Nanobody Against an Archaeal Metalloprotease: Working Through the Interface

The target is a putative metalloprotease from Archaea, perhaps one domain of the full protein. Metalloproteases are enzymes that use a bound metal ion to cut proteins.

Target sequence: MAGTQAKETGGEEGTLKITREAADFILTAAKNTYPAEFAGLLRKNAKGEVAEILVIPQTVYGEDFSSINFYNVPYTSRHSGSVHSHPTRNARPSRADLEFFRVTGKEHVISGYPYTPDAMRAYDSMGKPLLIKIV

The site is a mixed surface. One side is helical and includes R95, A96, D97, E99, F100 and V103. Strand residues A39, L41, H79 and H84 lie alongside, and loops add E37, I56, P57, Q58 and F70. Greasy patches therefore sit beside charged and polar groups.

The binder is a nanobody, a single antibody domain that reaches its target mainly through three loops, CDR1, CDR2 and CDR3. Both chains are numbered sequentially, so the numbers do not follow an antibody scheme.

Starting nanobody, the first baseline: QVQLQESGGGLVQPGGSLRLSCAASGSTSSIIVMGWYRQVPGKERELVATIENNDYPNFADSARGRFTISRGNAKNTVYLQMNNLKPEDTAVYYCWSFSLRRSLEDTWGQGTQVTVSS

In silico complex, binder last:
């Protein structure tokens, strides 16, 4: 088709790109939820970068996260993956996490304690490590 | 805690249909995904289909086009409609749910046998 623009539906193989704002949100949310786990769903912007987090509410969690930032975003686009925090320094996925990865998308982030950028890890849907790049 | 109860398994001829049901109880407001896995003896469980709270379905390649997944009016029940069944669909089918309470957790049902044979 003449004039068809290439549709960038994926990033570089093996690398998850995330905006500074989304990364900072994840780290802050993880700290504020400790020792419980923060969880959310990832959405990419037009550049293929993770830029939005749809917060998953929990019963002991206030509705303020979900209602203020992401809960009212129209659910018309597919999430690209998931994010959650661990209350320990171990940012490797558990067996349950791997099942969650398989059903929520292609790219996943685990934020381990103490919730700094260098403690974030990324994985594909099979639990294989991805490089993570904050942009 | 979440508890899951499957029903609807059984014996069916090739080309036939079955409808599996899974009723969730307990802390159901914490559920974010429900669905179905299956297991043939001696093999690992494999995904069949899932449905998210926003009703987005996902299907394994082996199920796509033949199976559908839906949620009941009460939202705590999920159905797997299996059409055009083949002998290779013979397995134990497990309801599965994924929840966020204090941590991300999954829960498995006890399973229901589906047997496709002439």
């Amino acid at each position: 088709m003449a004039g068809t623009q290439a549709k960038e539906t994926g990033g570089e193989e093996g690398t998850l790109k995330i905006t500074r704002e989304a990364a900072d949100f994840i780290l802050t949310a993880a700290k504020n939820t400790y020792p419980a786990e923060f969880a959310g769903l990832l959405r990419k912007n037009a550049k293929g970068e993770v830029a939005e987090i749809l917060v998953i509410p929990q019963t002991v969690y206030g509705e303020d996260f979900s209602s203020i930032n992401f809960y009212n975003v129209p659910y018309t686009s597919r999430h690209s993956g998931s994010v959650h925090s661990h209350p320990t320094r171990n940012a490797r996925p558990s067996r349950a996490d791997l099942e969650f990865f398989r059903v929520t998308g292609k790219e996943h982030v685990i934020s381990g304690y103490p919730y700094t950028p260098d403690a974030m890890r990324a994985y594909d849907s099979m639990g294989k490590p991805l490089l993570i790049k904050i942009v | 805690q979440v508890q899951l109860q499957e029903s609807g398994g059984g014996l069916v001829q090739p080309g036939g249909s079955l409808r599996l049901s899974c009723a969730a109880s307990g802390s159901t407001s914490s559920i974010i995904v429900m669905g179905w896995y299956r297991q043939v003896p001696g093999k690992e469980r494999e995904l069949v289909a899932t449905i998210e709270n926003n009703d987005y379905p996902n299907f394994a390649d082996s199920a796509r086009g033949r199976f559908t997944i839906s949620r009941g009016n009460a939202k705590n029940t999920v159905y797997l409609q299996m059409n055009n069944l083949k002998p290779e669909d013979t397995a134990v089918y497990y309801c599965w749910s994924f929840s966020l309470r204090r941590s991300l957790e999954d829960t498995w049902g006890q399973g229901t046998q589906v047997t496709v044979s002439s």

Everything here, structures and outcomes alike, comes from computation; nobody has made these nanobodies or tested them in a lab. Each candidate is compared with the baseline, the best design so far.

1. Q: The first candidate combines I32L+L100F+S103G. In the baseline, I32 in CDR1 touches target I56 and F100. In CDR3, L100 nestles against target A39, I56 and Q58, while S103 sits against target E37. Can you tell me whether I32L+L100F+S103G improves or worsens predicted binding to the target?
A: It worsens it, by a large margin, so the baseline stays. The model cannot place this candidate reliably, which leaves no new contacts to read. With three substitutions made together, none can be singled out as the cause.

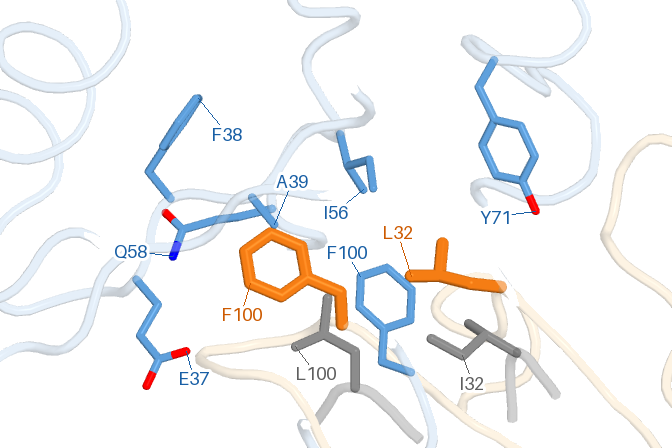
I32L and L100F, with the old side chains in gray, the new ones in orange and target residues E37, F38, A39, I56, Q58, Y71 and F100 in blue. Only one of the repeated predictions is pictured each time, with dashes for its possible hydrogen bonds; the text follows the consensus of the predictions, so the two can differ.

2. Q: This candidate carries S103G alone. S103, in CDR3, rests against target E37, and its neighbors R102 and L104 both hydrogen-bond to E37 through their backbones. Does the S103G variant represent an improvement in predicted binding to the target?
A: No, a large regression; the baseline is unchanged. Again the modelled placement is too uncertain to give contacts. Glycine has no side chain and makes a backbone more flexible, so it may loosen this stretch of CDR3. This one substitution is enough for a large predicted loss, though that does not clear the other two in candidate 1.

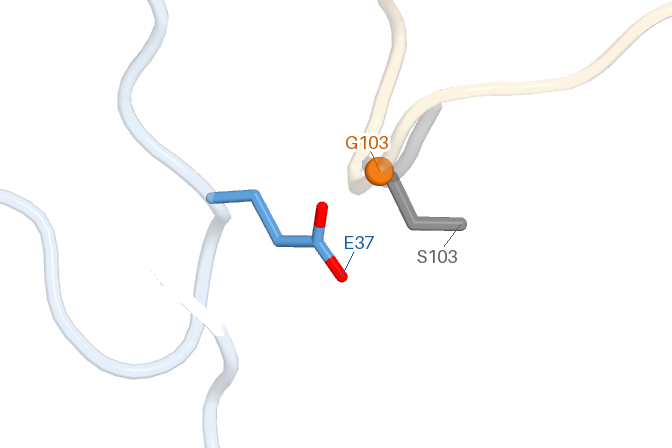
S103G beside target residue E37.

3. Q: Next is E52L. E52, in CDR2, hydrogen-bonds to target H79. Describe the change in predicted affinity resulting from E52L.
A: Predicted affinity falls, and E52 stays in the baseline. L52 makes only slight contact with H79, and the whole pose shifts. The binder's Y56 gains a hydrogen bond to target R78 and contact with H79, but L100 loses target I56 and L104 loses target A39. A likely reason is that leucine's side chain cannot form the hydrogen bond that glutamate made.

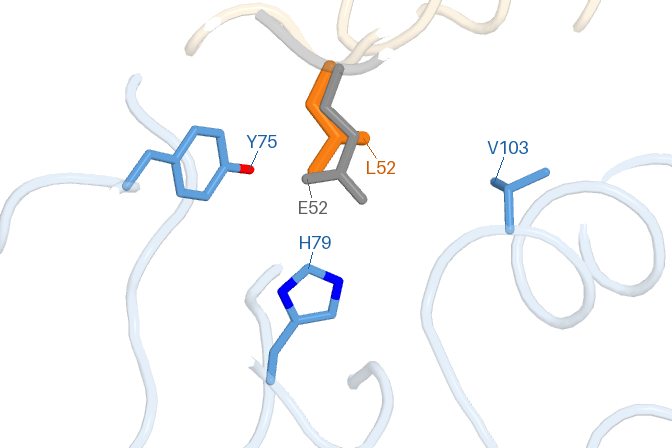
E52L near target residues Y75, H79 and V103.

4. Q: Here the substitution is L100W. L100 is the CDR3 leucine that touches target A39, I56 and Q58. Can you tell me whether L100W improves or worsens predicted binding to the target?
A: It worsens it greatly, and the baseline keeps L100. No dependable pose emerges, so the reason has to be inferred: tryptophan is much larger than leucine and may not fit the space that L100 fills.

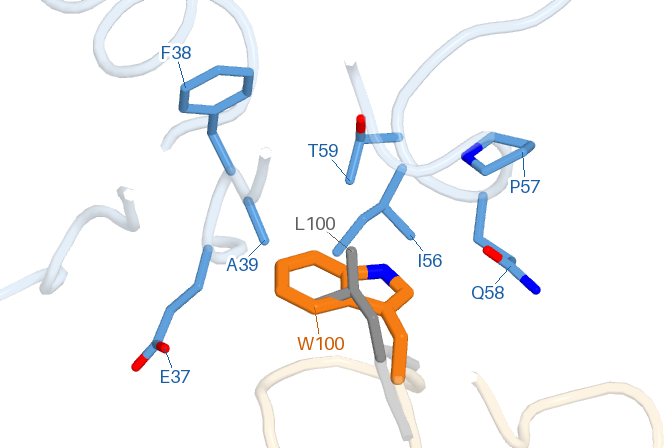
L100W among target residues E37, F38, A39, I56, P57, Q58 and T59.

5. Q: Y56R changes a CDR2 tyrosine whose ring lies against target Y75. Does the Y56R variant represent an improvement in predicted binding to the target?
A: No, a regression, so Y56 remains. The model is unsure where this candidate sits, and R56 has no contacts that can be trusted. Arginine is long and charged and lacks an aromatic ring, so the loss of the ring is a plausible cause.

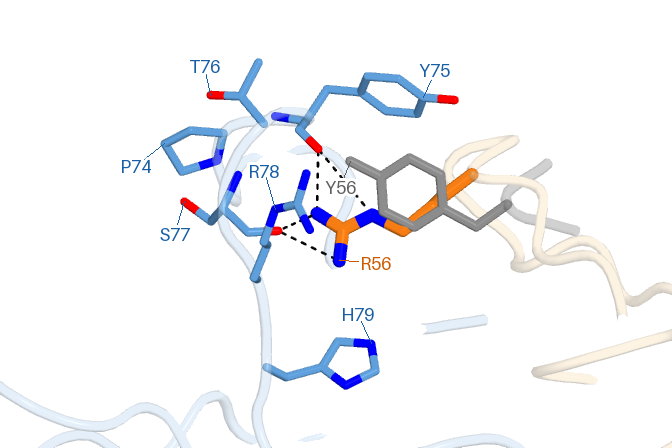
Y56R near target residues P74, Y75, T76, S77, R78 and H79.

6. Q: Three substitutions arrive together: N58I+F98E+S103T. N58, in CDR2, only grazes target R102 and V103. F98, in CDR3, covers target A96 and F100, and S103 touches target E37. Describe the change in predicted affinity resulting from N58I+F98E+S103T.
A: Predicted affinity falls sharply, and the baseline holds. The pose is not trustworthy enough to show new contacts. F98E is a reasonable suspect, since it puts a negative charge where a greasy ring met A96 and F100, but the three effects cannot be separated.

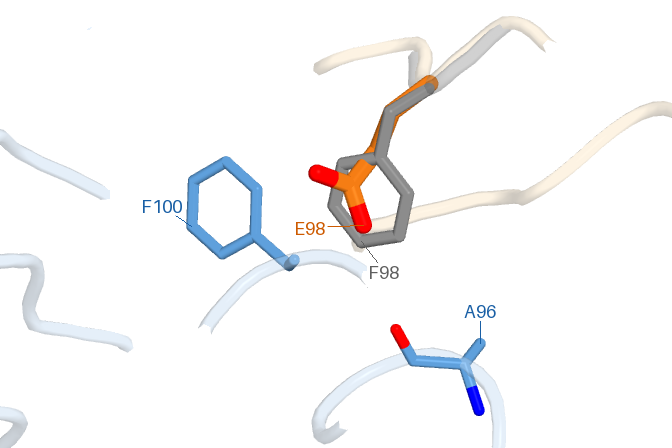
F98E, laid onto the earlier design's pose, with target residues A96 and F100.

7. Q: This candidate is T50R+N54D+R101K. In CDR2, T50 touches target V103 and N54 touches target Y75. In CDR3, R101 hydrogen-bonds to target Q58 through its backbone. Can you tell me whether T50R+N54D+R101K improves or worsens predicted binding to the target?
A: It worsens it, again by a wide margin, and none of the three is kept. The computed placement is unreliable. T50R may contribute, because it sets a long, charged side chain where a small one met greasy V103, but the candidate does not isolate it.

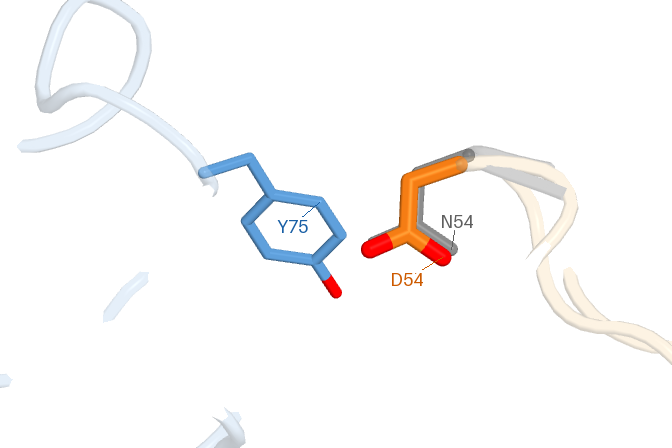
N54D, laid onto the earlier design's pose, with target residue Y75.

8. Q: R102L changes a CDR3 arginine that is joined to target E37 by a hydrogen bond between the two backbones. Does the R102L variant represent an improvement in predicted binding to the target?
A: No; predicted binding is neither better nor worse, and the baseline keeps R102. L102 retains the backbone bond to E37 and adds contact with target V60, while the pose shifts somewhat. Because that bond does not use the side chain, replacing the side chain can plausibly leave it intact.

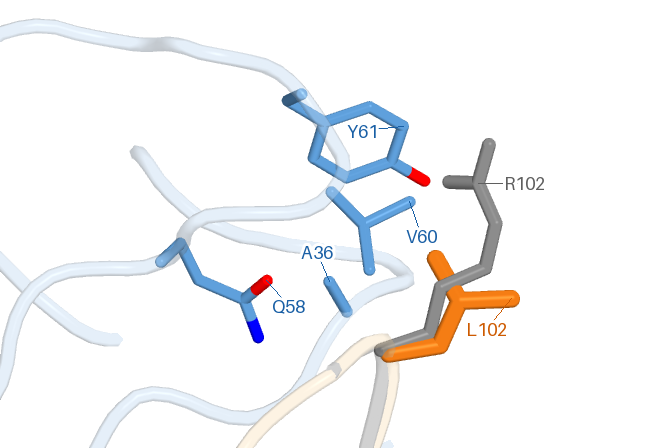
R102L near target residues A36, Q58, V60 and Y61.

9. Q: Y56Q returns to the CDR2 tyrosine that touches target Y75, this time with an uncharged polar replacement. Describe the change in predicted affinity resulting from Y56Q.
A: Predicted affinity falls, and Y56 stays. There is no reliable pose to inspect. Arginine and glutamine differ in charge, yet both lack the aromatic ring and both are predicted to be worse, which suggests that the ring itself matters.

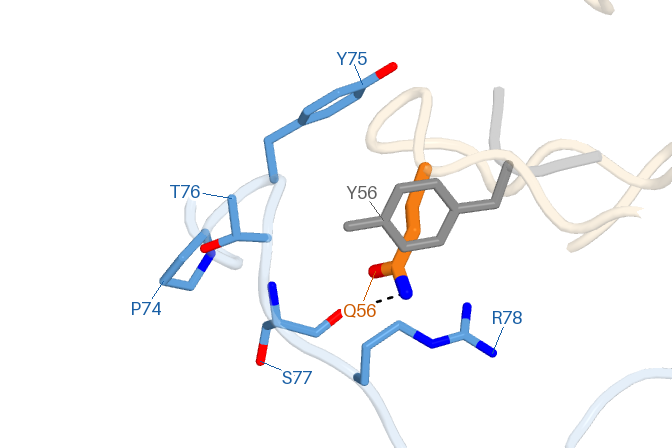
Y56Q near target residues P74, Y75, T76, S77 and R78.

10. Q: The next candidate joins F98L+S103G+L104A, all in CDR3. F98 touches target A96 and F100, and S103 touches E37. L104 hydrogen-bonds to E37 through its backbone and sits against target A39, H84 and F100. Can you tell me whether F98L+S103G+L104A improves or worsens predicted binding to the target?
A: It worsens it severely, so the baseline is untouched. No contacts can be read from the uncertain model. S103G alone is already predicted to cost a great deal, so this result says little about F98L or L104A.

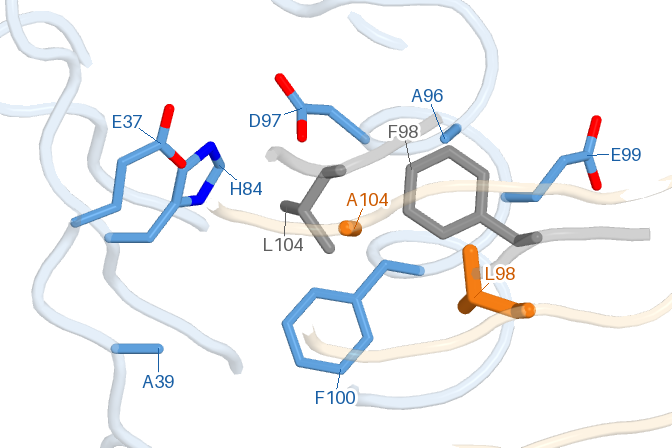
F98L and L104A among target residues E37, A39, H84, A96, D97, E99 and F100.

11. Q: V33I lengthens a CDR1 side chain that touches target V103. Does the V33I variant represent an improvement in predicted binding to the target?
A: Yes, an improvement, and I33 joins the baseline. I33 keeps V103 and also reaches target F100. The likely reason is size: isoleucine has one more carbon than valine, giving it more greasy surface to offer.

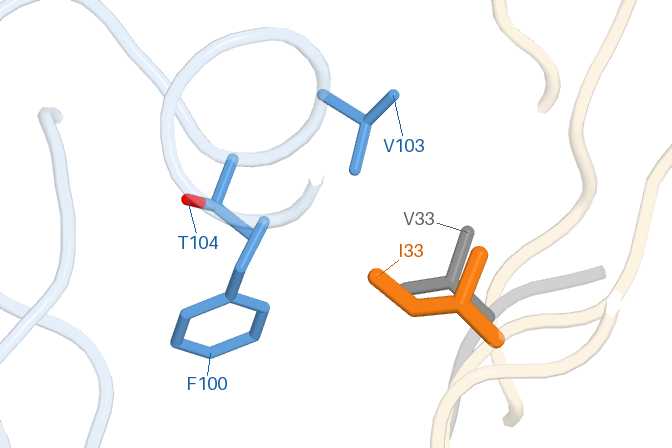
V33I with target residues F100, V103 and T104.

12. Q: N54I is made on the I33 baseline, where N54 in CDR2 just brushes target V73. Describe the change in predicted affinity resulting from N54I.
A: Predicted affinity falls, and N54 is retained. Yet I54 gains contact with target F70 and Y75, the binder's N53 also meets F70, and E52 now rests on H79. These contacts do not explain the loss; more contact does not guarantee a better prediction.

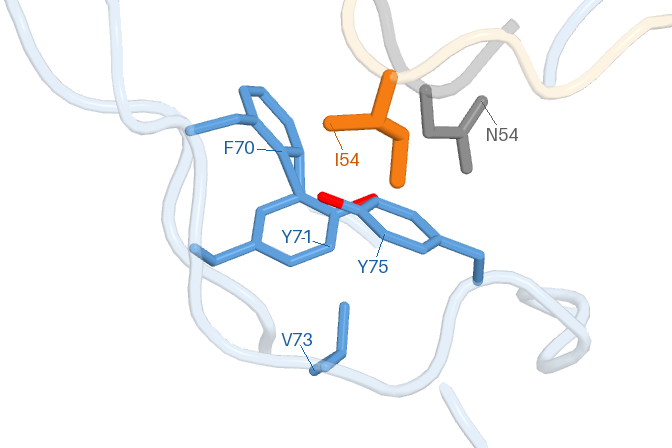
N54I near target residues F70, Y71, V73 and Y75.

13. Q: N58L replaces a CDR2 asparagine that makes only marginal contact with target R78 and V103. Can you tell me whether N58L improves or worsens predicted binding to the target?
A: It improves it, and L58 enters the baseline beside I33. L58 now settles against V103, while I33 gives up its own contact there. Greasy leucine probably suits V103 better than polar asparagine does.

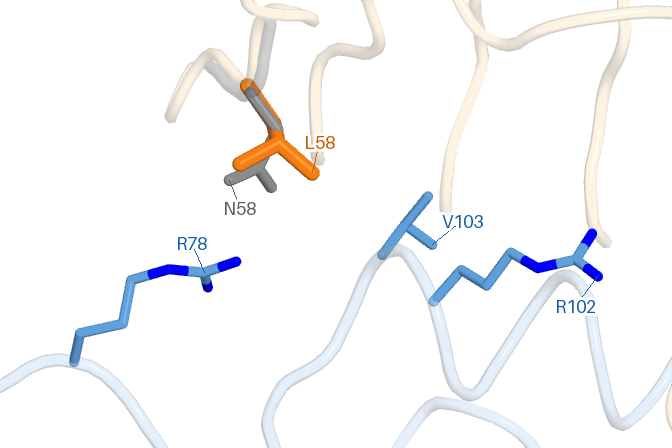
N58L with target residues R78, R102 and V103.

14. Q: E52D keeps the negative charge but shortens the side chain. In the current baseline, E52 forms a salt bridge with target R78 and a hydrogen bond to H79. Does the E52D variant represent an improvement in predicted binding to the target?
A: No, a regression, so E52 stays. D52 holds no steady contact with the target. Elsewhere, I32 loses F100 and L100 loses A39. The shorter side chain probably cannot reach the partners that glutamate reached.

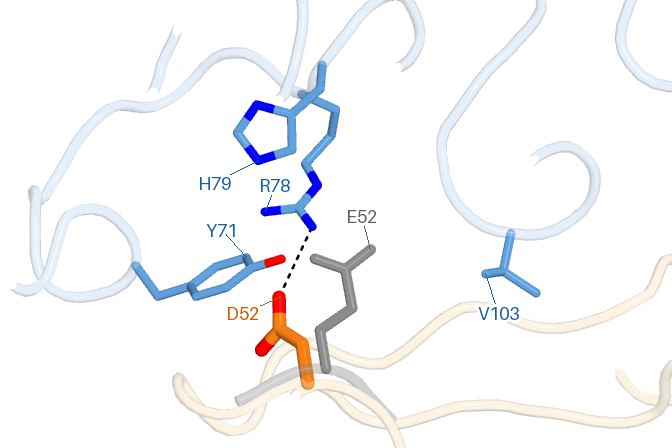
E52D near target residues Y71, R78, H79 and V103.

15. Q: E52L+N54I+F98L changes three positions at once. E52 bonds to target R78 and H79, N54 barely meets Y75, and F98 covers A96 and F100. Describe the change in predicted affinity resulting from E52L+N54I+F98L.
A: Predicted affinity rises, and all three substitutions enter the baseline. The pose shifts: L52 meets target I56 and F70, I54 meets P57 and F70, and L98 keeps F100 but not A96. N53 gains a hydrogen bond to the backbone of P57, and Y56 gains L41 and F70. In exchange, I32 loses F100, while Y37 and Y56 lose their packing against E99 and R78. E52L and N54I were each predicted to be worse alone on earlier baselines, so perhaps the two greasy side chains work as a pair around F70. The share due to F98L is unknown.

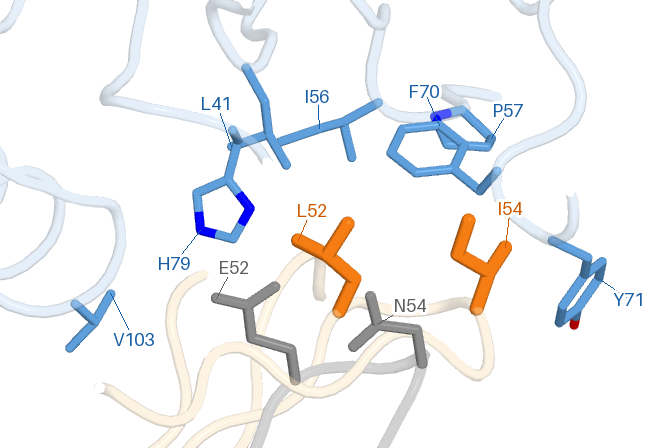
E52L and N54I among target residues L41, I56, P57, F70, Y71, H79 and V103.

16. Q: The candidate F59Q+L104R+D106N alters CDR2 and CDR3. F59 has no steady target contact, L104 sits against target H84, D97 and F100, and D106 forms a salt bridge with R95. Can you tell me whether F59Q+L104R+D106N improves or worsens predicted binding to the target?
A: It worsens it by a large margin, and the baseline stands. R104 forms salt bridges with E37 and D97 and a hydrogen bond to H86; N106 touches E99, Q59 touches nothing steadily, and I32 regains F100. The new polar contacts evidently do not compensate. One possible cost is the salt bridge to R95, since asparagine carries no charge, but the substitutions are not separated.

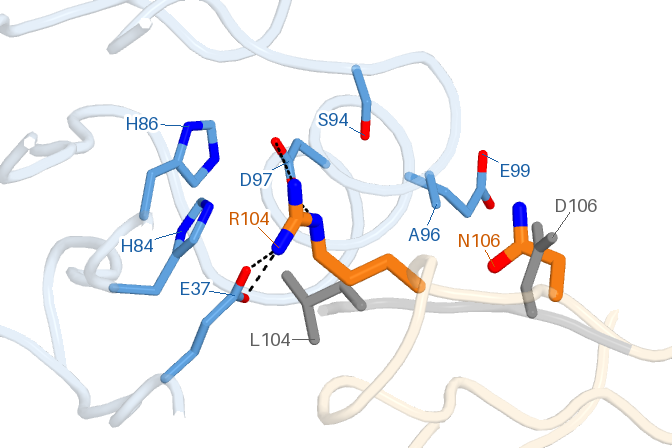
L104R and D106N among target residues E37, H84, H86, S94, A96, D97 and E99.

The best design overall is therefore the baseline from candidate 15, predicted to bind far better than the start. It carries V33I+E52L+N54I+N58L+F98L.

Final nanobody: QVQLQESGGGLVQPGGSLRLSCAASGSTSSIIIMGWYRQVPGKERELVATILNIDYPLFADSARGRFTISRGNAKNTVYLQMNNLKPEDTAVYYCWSLSLRRSLEDTWGQGTQVTVSS

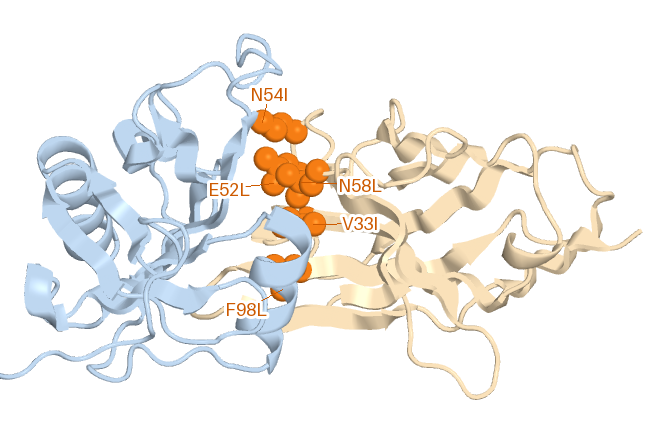
The whole final complex, with the target in pale blue, the binder in pale orange and the side chains that differ from the start as orange spheres.

What does this target want from a binder? The predictions favor greasy side chains of fitting size over its greasy patches. At 33, isoleucine is preferred to valine near F100 and V103; at 58, leucine is preferred to asparagine. Positions 52 and 54 depend on context: leucine and isoleucine are favored there together, alongside F98L, but each looked worse alone on an earlier baseline. If 52 stays acidic, glutamate is favored over the shorter aspartate.

Position 56 calls for an aromatic ring, since both arginine and glutamine score as losses. At 100, leucine is favored and tryptophan is best avoided. At 103, avoid glycine; serine is the safe choice. Position 102 is forgiving, as its link to E37 runs through the backbone.

Some advice is more tentative, because the evidence comes from grouped substitutions. Keeping leucine at 104 and aspartate at 106, facing R95, seems prudent, as does keeping charge away from 50 and 98. Above all, a new contact is a clue rather than proof: N54I alone and the L104R group both gained contacts and were still predicted to bind less well.